# Side-chain swaps at a nanobody–acyltransferase interface

The target was a protein from the Terrabacteria group annotated as a phospholipid:diacylglycerol acyltransferase, possibly a single domain of it. The site was a helical surface bordered by loops, and the binder was a 117-residue nanobody. Every effect on binding reported here, like every structure, was computed rather than measured.

Target sequence: MINYVTNLNEINSEQLNGFFVGWMKPISKDRHYRILENSSYFVLAIDSTTKLVVGFINALSDGLNFAFIPMLEVLPEYQKQGIGSTLMNKMLDLLDPISCIDLSCDENMQSFYEQFNMIKSHGMVIRKH

Starting nanobody: QVQLQESGGGLVQAGGSLRLSCKASGIISNKYLATWYRQAPGKERELVALITSSGNTNTVDSVKGRFTISRDNVQNTVYLEMNNLKPEDTAVYYCNAWDVSTRKDYWGQGTQVTVSS

Modelled complex:
């Protein structure tokens, strides 16, 4: 059974194993934990049997007008079970007072985000290596 | 205290239709995300459909085009319209409400749906 939580009260970094799949330099679980601690909003999907985090979404926001969703990830063995959509919809309800909600995604993920009434736009990025 | 009551389950022949209801009573905020889950015998509980507090919906591929989730915010009731039912839809259906402001989950007791061939 998958439980969804929005705080770190019973979470430690050891439960954040295996994320950033396909990244050249995956973020460590300790740094992942600190990223969540410093996010304005986040939702975690937890497998109630293993107690491991199997999916997450975070947002950075001023709490007023603007939010950015830097990352939504579901571990490969938990994909195609509606977890990603549930994380996104819970985040959008948390961000309901916010006027502007932006994210960047790979081209092959655009159709996933369009189901939430997001529109394609143009962005500018710096990626530091 | 918030309570959720599912209703509308029962026995139906394949190809038939049912409408499930999930009525929320007690002190719940007027902003909650509602989800229908189902659990077949010997299987894990799985997501079926959800509706956000603003009325946006999502359904899983296996029931897309056959099931429709909707809500009535005046009555604090969420519906699942199930059409073209198949034997594989046989399960206990559970309603969940996630209160956006308190971030608390509430669960119903479930309603049985049985689809005979």
């Amino acid at each position: 059974m998958i439980n969804y939580v929005t705080n770190l009260n019973e979470i430690n970094s050891e439960q954040l194993n295996g994320f950033f799949v396909g990244w050249m330099k995956p973020i460590s679980k300790d740094r992942h934990y600190r990223i969540l601690e410093n996010s304005s909003y986040f939702v975690l999907a937890i497998d109630s049997t293993t107690k491991l985090v199997v999916g997450f979404i975070n947002a950075l926001s001023d709490g007023l007008n603007f939010a950015f969703i830097p990352m939504l990830e579901v571990l490969p063995e938990y994909q195609k079970q509606g977890i990603g959509s549930t994380l996104m919809n819970k985040m959008l309800d948390l961000l309901d007072p916010i006027s502007c909600i932006d994210l960047s995604c790979d081209e092959n993920m655009q159709s996933f985000y369009e189901q939430f009434n997001m529109i394609k736009s143009h962005g500018m990025v710096i990626r530091k290596h | 205290q918030v309570q959720l009551q599912e209703s509308g389950g029962g026995l139906v022949q394949a190809g038939g239709s049912l409408r499930l209801s999930c009525k929320a009573s007690g002190i719940i905020s007027n902003k909650y995300l509602a989800t229908w889950y189902r659990q077949a015998p010997g299987k894990e509980r799985e997501l079926v459909a959800l509706i956000t507090s603003s009325g946006n919906t999502n359904t899983v591929d296996s029931v897309k085009g056959r099931f429709t989730i909707s809500r009535d915010n005046v009555q604090n009731t969420v519906y699942l319209e199930m059409n073209n039912l198949k034997p594989e839809d046989t399960a206990v259906y559970y309603c969940n409400a996630w209160d956006v402001s308190t971030r608390k989950d509430y669960w119903g007791q479930g309603t049985q749906v049985t689809v005979s061939s």

Numbering is sequential along each chain and follows no antibody scheme. At the start, the nanobody's L33, L50, T52, W98 and V100 lay along the target helix bearing T86, N89, K90, D93 and L94. Each mutant was compared with the parent sequence, meaning the best design up to that point. All swaps were in the nanobody.

## The CDR loops along the target helix

The first mutant combined T52S and S53G in CDR2 with R103L in CDR3, for a predicted gain. S52 still rested against target N89, but G53 gave up the hydrogen bonding to target D93. L103 only grazed target T6 and L94, where arginine had packed and hydrogen-bonded to T6. Elsewhere, nanobody N56 gained a hydrogen bond to target N89 and contact with F116, while N58 settled against target S85. Smaller side chains may have let CDR2 seat differently, though no swap was tested alone. This mutant became the parent sequence.

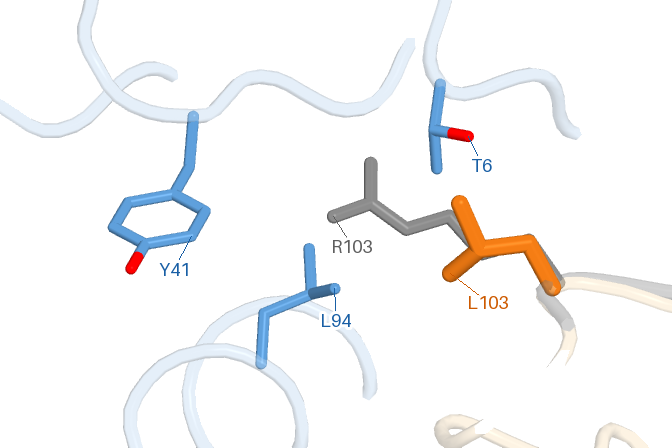
R103L near target T6, Y41 and L94, with the old side chain in gray, the new one in orange and target residues in blue. The close-ups each come from a single predicted structure, whose polar contacts are dashed; the description keeps to bonds found in a majority of the models.

L33F in CDR1, S52G in CDR2 and L103P in CDR3 together had a strongly negative predicted effect. F33 covered target N89 and K90 as leucine had, G52 left N89, and P103 touched target T6. Nanobody W98 also reached T6, but N56 lost target F116, and N58 lost S85 and its hydrogen bond to N89. The bulkier ring or the altered backbone flexibility may have displaced CDR2.

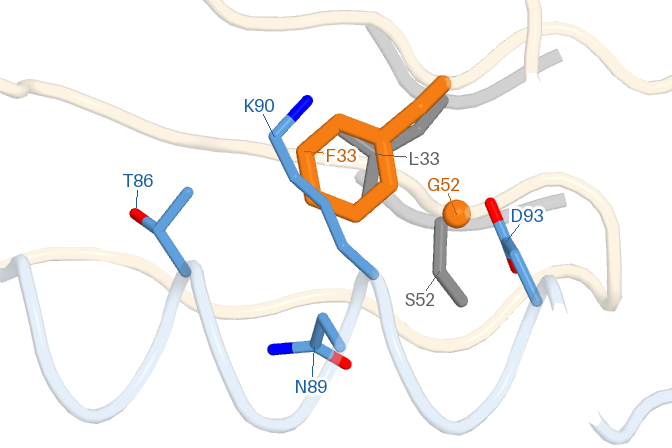
L33F and S52G beside target T86, N89, K90 and D93.

With L33I and the CDR2 swap S54G, the nanobody was less likely to bind, by the model. I33 kept target N89 and K90 and added D93, while G54 lost serine's faint contact with D93. Isoleucine branches closer to the backbone than leucine and may have fitted differently, but the contacts did not clearly explain the loss.

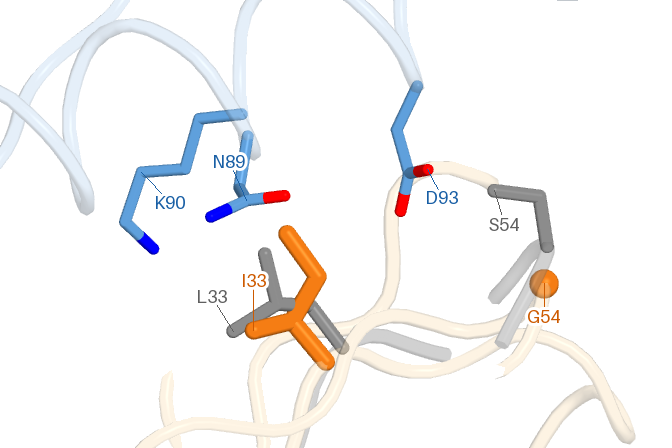
L33I and S54G with target N89, K90 and D93.

S52A, N58H and L103V were predicted to be harmless but no real help, so the parent sequence stayed. A52 lay against target N89 just as serine had, suggesting that the hydroxyl was dispensable. H58 kept target S85 and hydrogen-bonded to it, in place of asparagine's bonds to N89 and Q115. V103 packed against target T6, while nanobody N56 lost F116. These changes may have roughly cancelled.

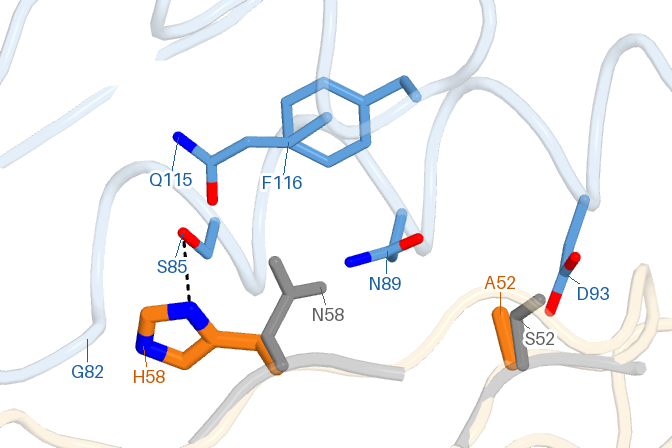
N58H and S52A among target G82, S85, N89, D93, Q115 and F116.

## The CDR2 turn beside target N89 and F116

S54H and N56S in CDR2, with D105M in CDR3, gave a large predicted loss. The model could not place this mutant reliably, so its contacts were unknown. In the parent sequence, S54 and D105 were marginal, the former near target D93 and the latter near Y4 and K90. N56, however, hydrogen-bonded to target N89 and leaned on F116, and serine may have been too short to do both.

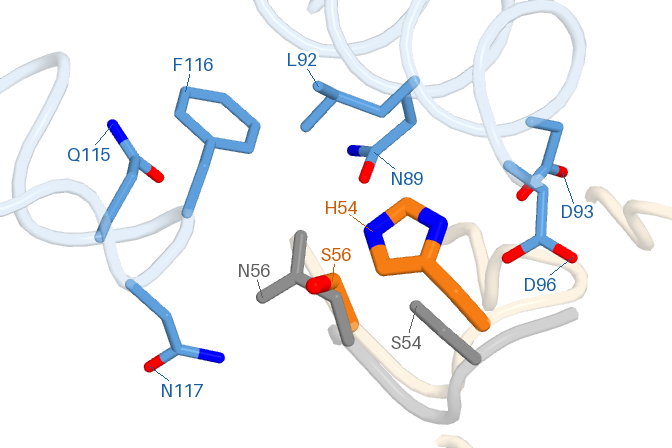
N56S and S54H near target N89, L92, D93, D96, Q115, F116 and N117.

The pair S52D and N56D was predicted to be very harmful, and no dependable binding arrangement emerged. Both swaps replaced neutral side chains that had touched target N89. Carboxylates are costly to remove from water, and these may also have been repelled by nearby target D93.

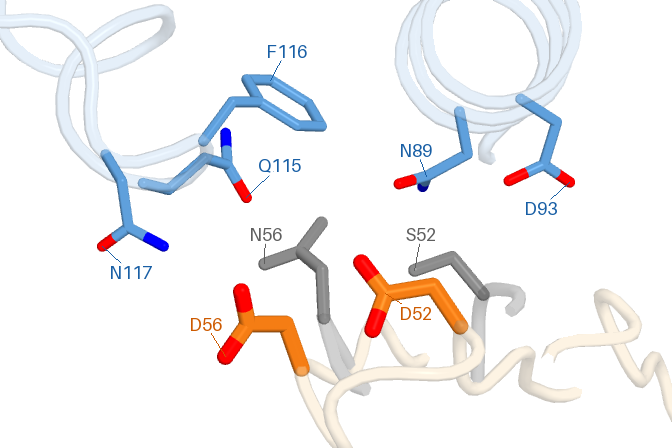
N56D and S52D beside target N89, D93, Q115, F116 and N117.

For S54H, N56V and D105K, the predicted effect was strongly negative, with the docking left uncertain. Valine's side chain could not supply the hydrogen bond that N56 had made to target N89. Lysine at 105 also put a positive charge where aspartate had sat near target K90. Either change, or the larger histidine, could have contributed.

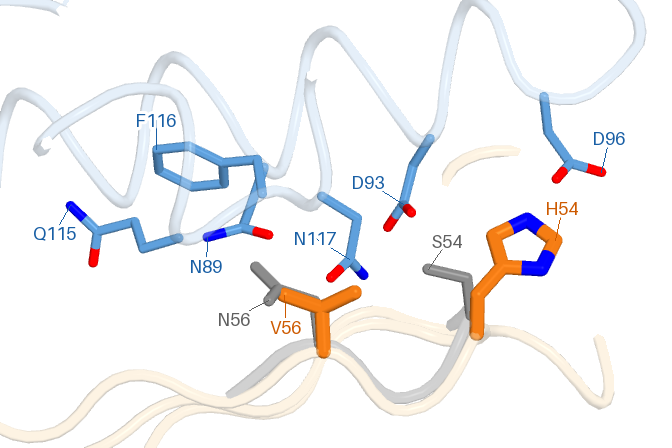
N56V and S54H, overlaid on the parent's pose, with target N89, D93, D96, Q115, F116 and N117.

## Nonpolar side chains over target T86, K90 and L94

A mutant carrying L33K and S54T was far less likely to bind, by the model, and found no convincing position on the target. L33 had lain against target N89 and K90, so lysine there would have brought like charges together at a packed spot. Threonine also added a branch at 54, whose share of the loss was unknown.

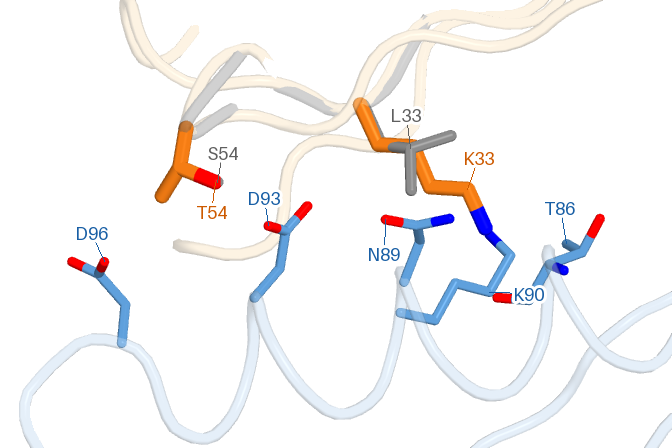
L33K and S54T, overlaid on the parent's pose, near target T86, N89, K90, D93 and D96.

L33M with the CDR3 swap W98Y produced a large predicted loss and no trustworthy complex, although both swaps were chemically conservative. W98 had covered target K90 and L94, where a broad indole can meet both leucine and the aliphatic stem of lysine. Tyrosine offered a smaller ring, and methionine was more flexible than the leucine that had covered N89 and K90. Shape may have mattered as much as hydrophobicity.

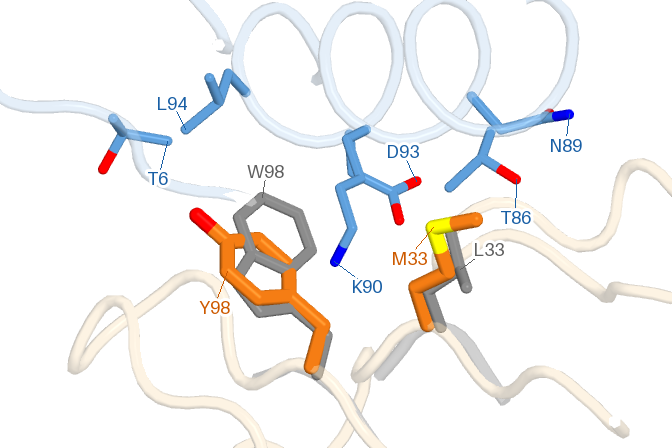
L33M and W98Y against target T6, T86, N89, K90, D93 and L94.

K31H and L33T in CDR1, joined by S54D, were predicted to be very harmful. The mutant's placement was unresolved. K31 had formed a salt bridge with target D96 in the starting design but had no stable contact in the parent sequence. More plausible causes were the shorter, more polar threonine over target N89 and K90, or the new acid near target D93.

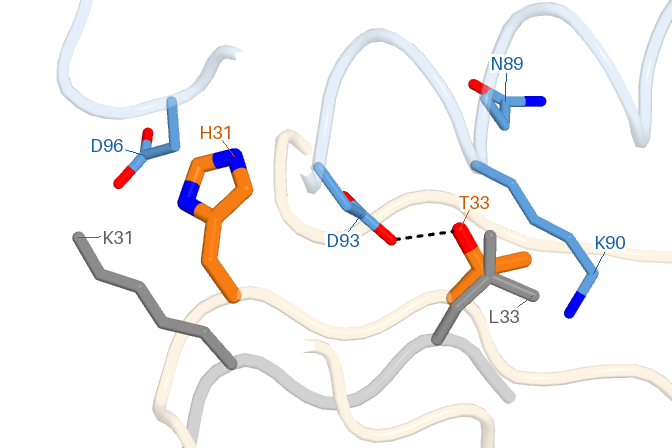
L33T and K31H beside target N89, K90, D93 and D96.

The predicted effect of L50R in CDR2 plus L103V was sharply negative, and the model settled on no reliable complex. L50 had fitted against target T86 and N89, whereas L103 had only brushed T6 and L94. Since V103 had been tolerated in an earlier mutant, suspicion fell on arginine, a long, charged side chain with no acidic partner among leucine's former contacts.

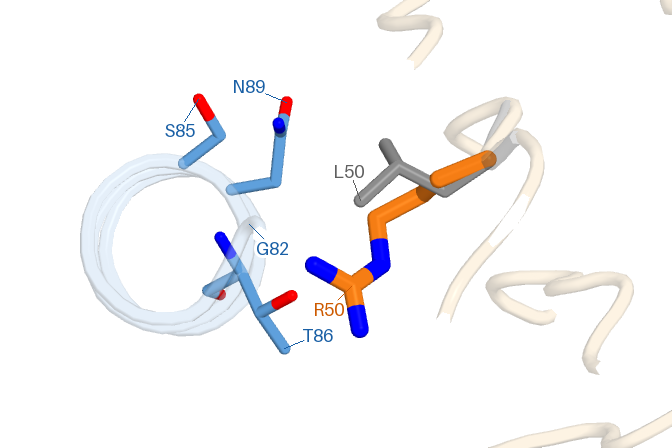
L50R, overlaid on the parent's pose, with target G82, S85, T86 and N89.

W98F and L103Q, both in CDR3, brought a large predicted loss, with no credible docking. Phenylalanine kept an aromatic ring but offered less surface to target K90 and L94, while glutamine added polarity at the rim near T6. Together with the W98Y mutant, this suggested a need for the full indole, although neither replacement was tested alone.

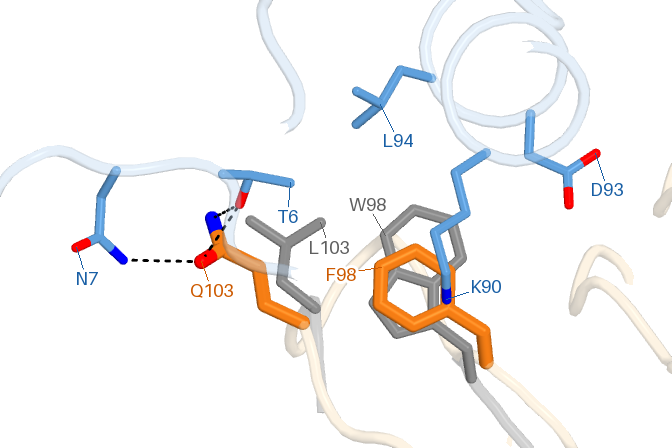
W98F and L103Q near target T6, N7, K90, D93 and L94.

## CDR2 and the target surface around S85

L50H and N58L made the nanobody less likely to bind, by the model. H50 lay against target S85 and T86 and hydrogen-bonded to N89. L58 touched target G82 and S85 but could not keep asparagine's hydrogen bonds to N89 and Q115, and nanobody N56 lost F116. The new contacts apparently did not make up for those lost.

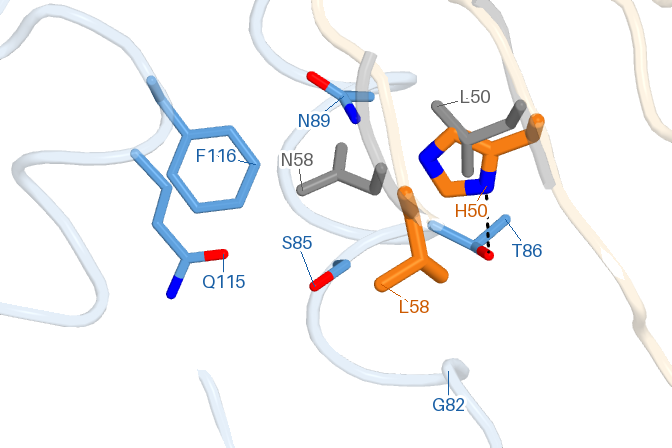
L50H and N58L among target G82, S85, T86, N89, Q115 and F116.

S52G combined with N58Y gave a large predicted gain. Y58 traded the hydrogen bonds to target N89 and Q115 for one to the backbone of K80, and packed against G82 and S85. Tyrosine suited this spot, since a ring can lie close to a glycine while its hydroxyl reaches the loop beyond. G52 only skimmed target N89, perhaps leaving room for the nanobody to shift. Nanobody L50 moved from target N89 to S85 while keeping T86, W98 added target D93, and D105 formed a salt bridge with target K90.

S52G had also appeared in a much poorer mutant, so it was no guarantee of improvement, and neither swap was isolated here. Both were carried forward into the new parent sequence.

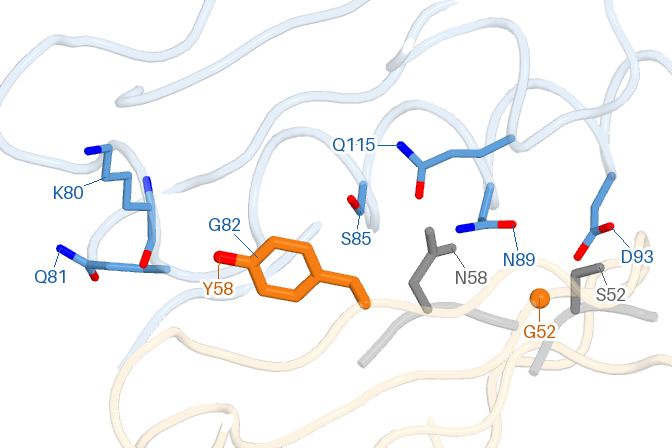
N58Y and S52G with target K80, Q81, G82, S85, N89, D93 and Q115.

S54D, N56D and the reversion Y58N were predicted to be very harmful. N58 hydrogen-bonded to target S85 and Q115 but reached neither K80 nor G82. D56 kept the hydrogen bond to target N89 and lost F116, while D54 lost serine's light contact with Q115, F116 and N117. Removing the ring and adding acids could both have contributed, and the surviving bond to N89 was not enough.

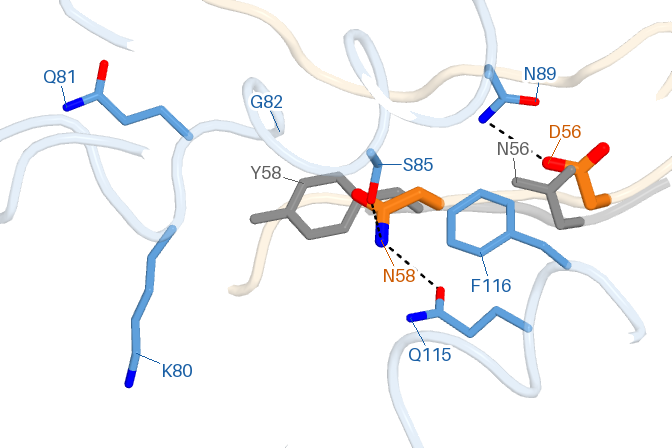
Y58N and N56D beside target K80, Q81, G82, S85, N89, Q115 and F116.

With L33Q, S54D and N56G, the predicted effect was strongly negative and the binding geometry indeterminate. Glutamine put a polar amide where leucine had covered target N89 and K90. Glycine removed the side chain that had joined N89 to F116, and aspartate again added charge to the CDR2 turn. Their separate costs could not be told apart.

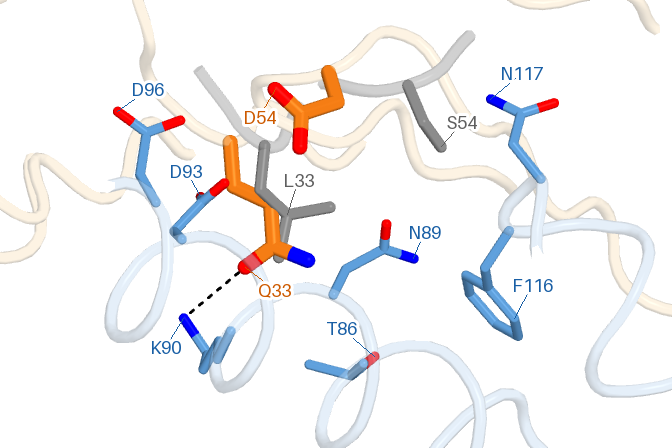
L33Q and S54D near target T86, N89, K90, D93, D96, F116 and N117.

The mutant with L50R, G52Q and L103T was much less likely to bind, by the model, which could not position it with confidence. Arginine again replaced a packed leucine, now against target S85 and T86. Glutamine may have crowded the space beside target N89, while threonine changed only a marginal contact with T6 and L94.

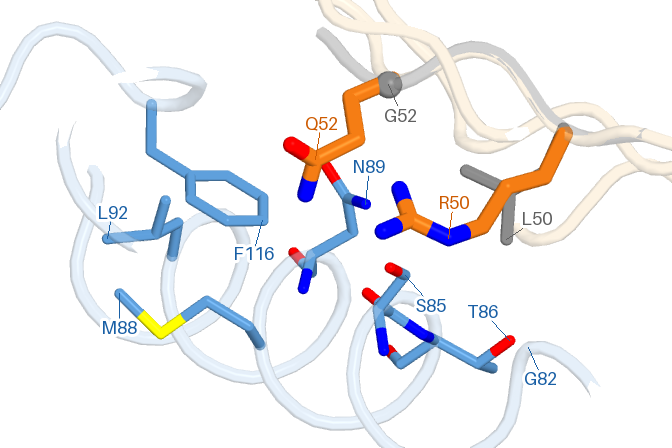
L50R and G52Q, overlaid on the parent's pose, with target G82, S85, T86, M88, N89, L92 and F116.

## The interface as a whole

The best design was the S52G and N58Y mutant, which differed from the start by T52G, S53G, N58Y and R103L. It showed a large predicted gain over the starting nanobody, and its interface was modelled with confidence.

Final nanobody: QVQLQESGGGLVQAGGSLRLSCKASGIISNKYLATWYRQAPGKERELVALIGGSGNTYTVDSVKGRFTISRDNVQNTVYLEMNNLKPEDTAVYYCNAWDVSTLKDYWGQGTQVTVSS

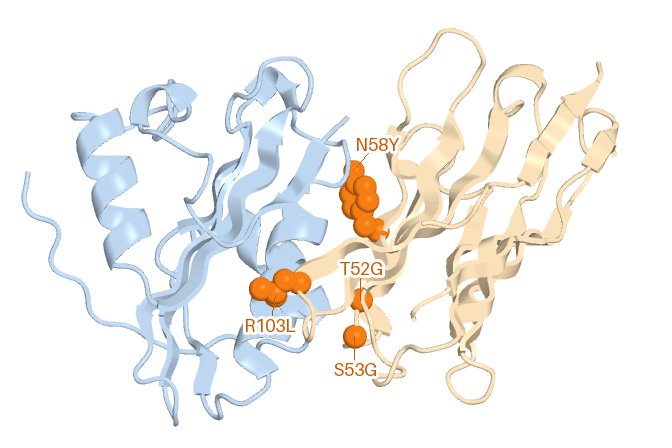
The whole final complex, with the target in pale blue, the nanobody in pale orange and side chains that differ from the start as orange spheres.

The predictions favored nonpolar cover along the target helix: nanobody L33 over target N89 and K90, L50 over S85 and T86, and W98 with V100 over D93 and L94, the tryptophan also covering K90. Polar anchors surrounded this core. A tyrosine at 58 spanned target G82 and S85 to reach the K80 backbone, a neutral amide at 56 met target N89 and F116, and an acid at 105 paired with target K90. Framework L47 and W107 touched target G82 and M1, respectively, but were never varied.

Small residues were favored at nanobody positions 52 and 53, while 103 tolerated leucine or valine with little contact. The predictions argued against replacing L33 or N56, shrinking W98, putting arginine at 50, or adding acids at 52, 54 and 56. Because every mutant combined swaps, these preferences remained inferences from groups of changes.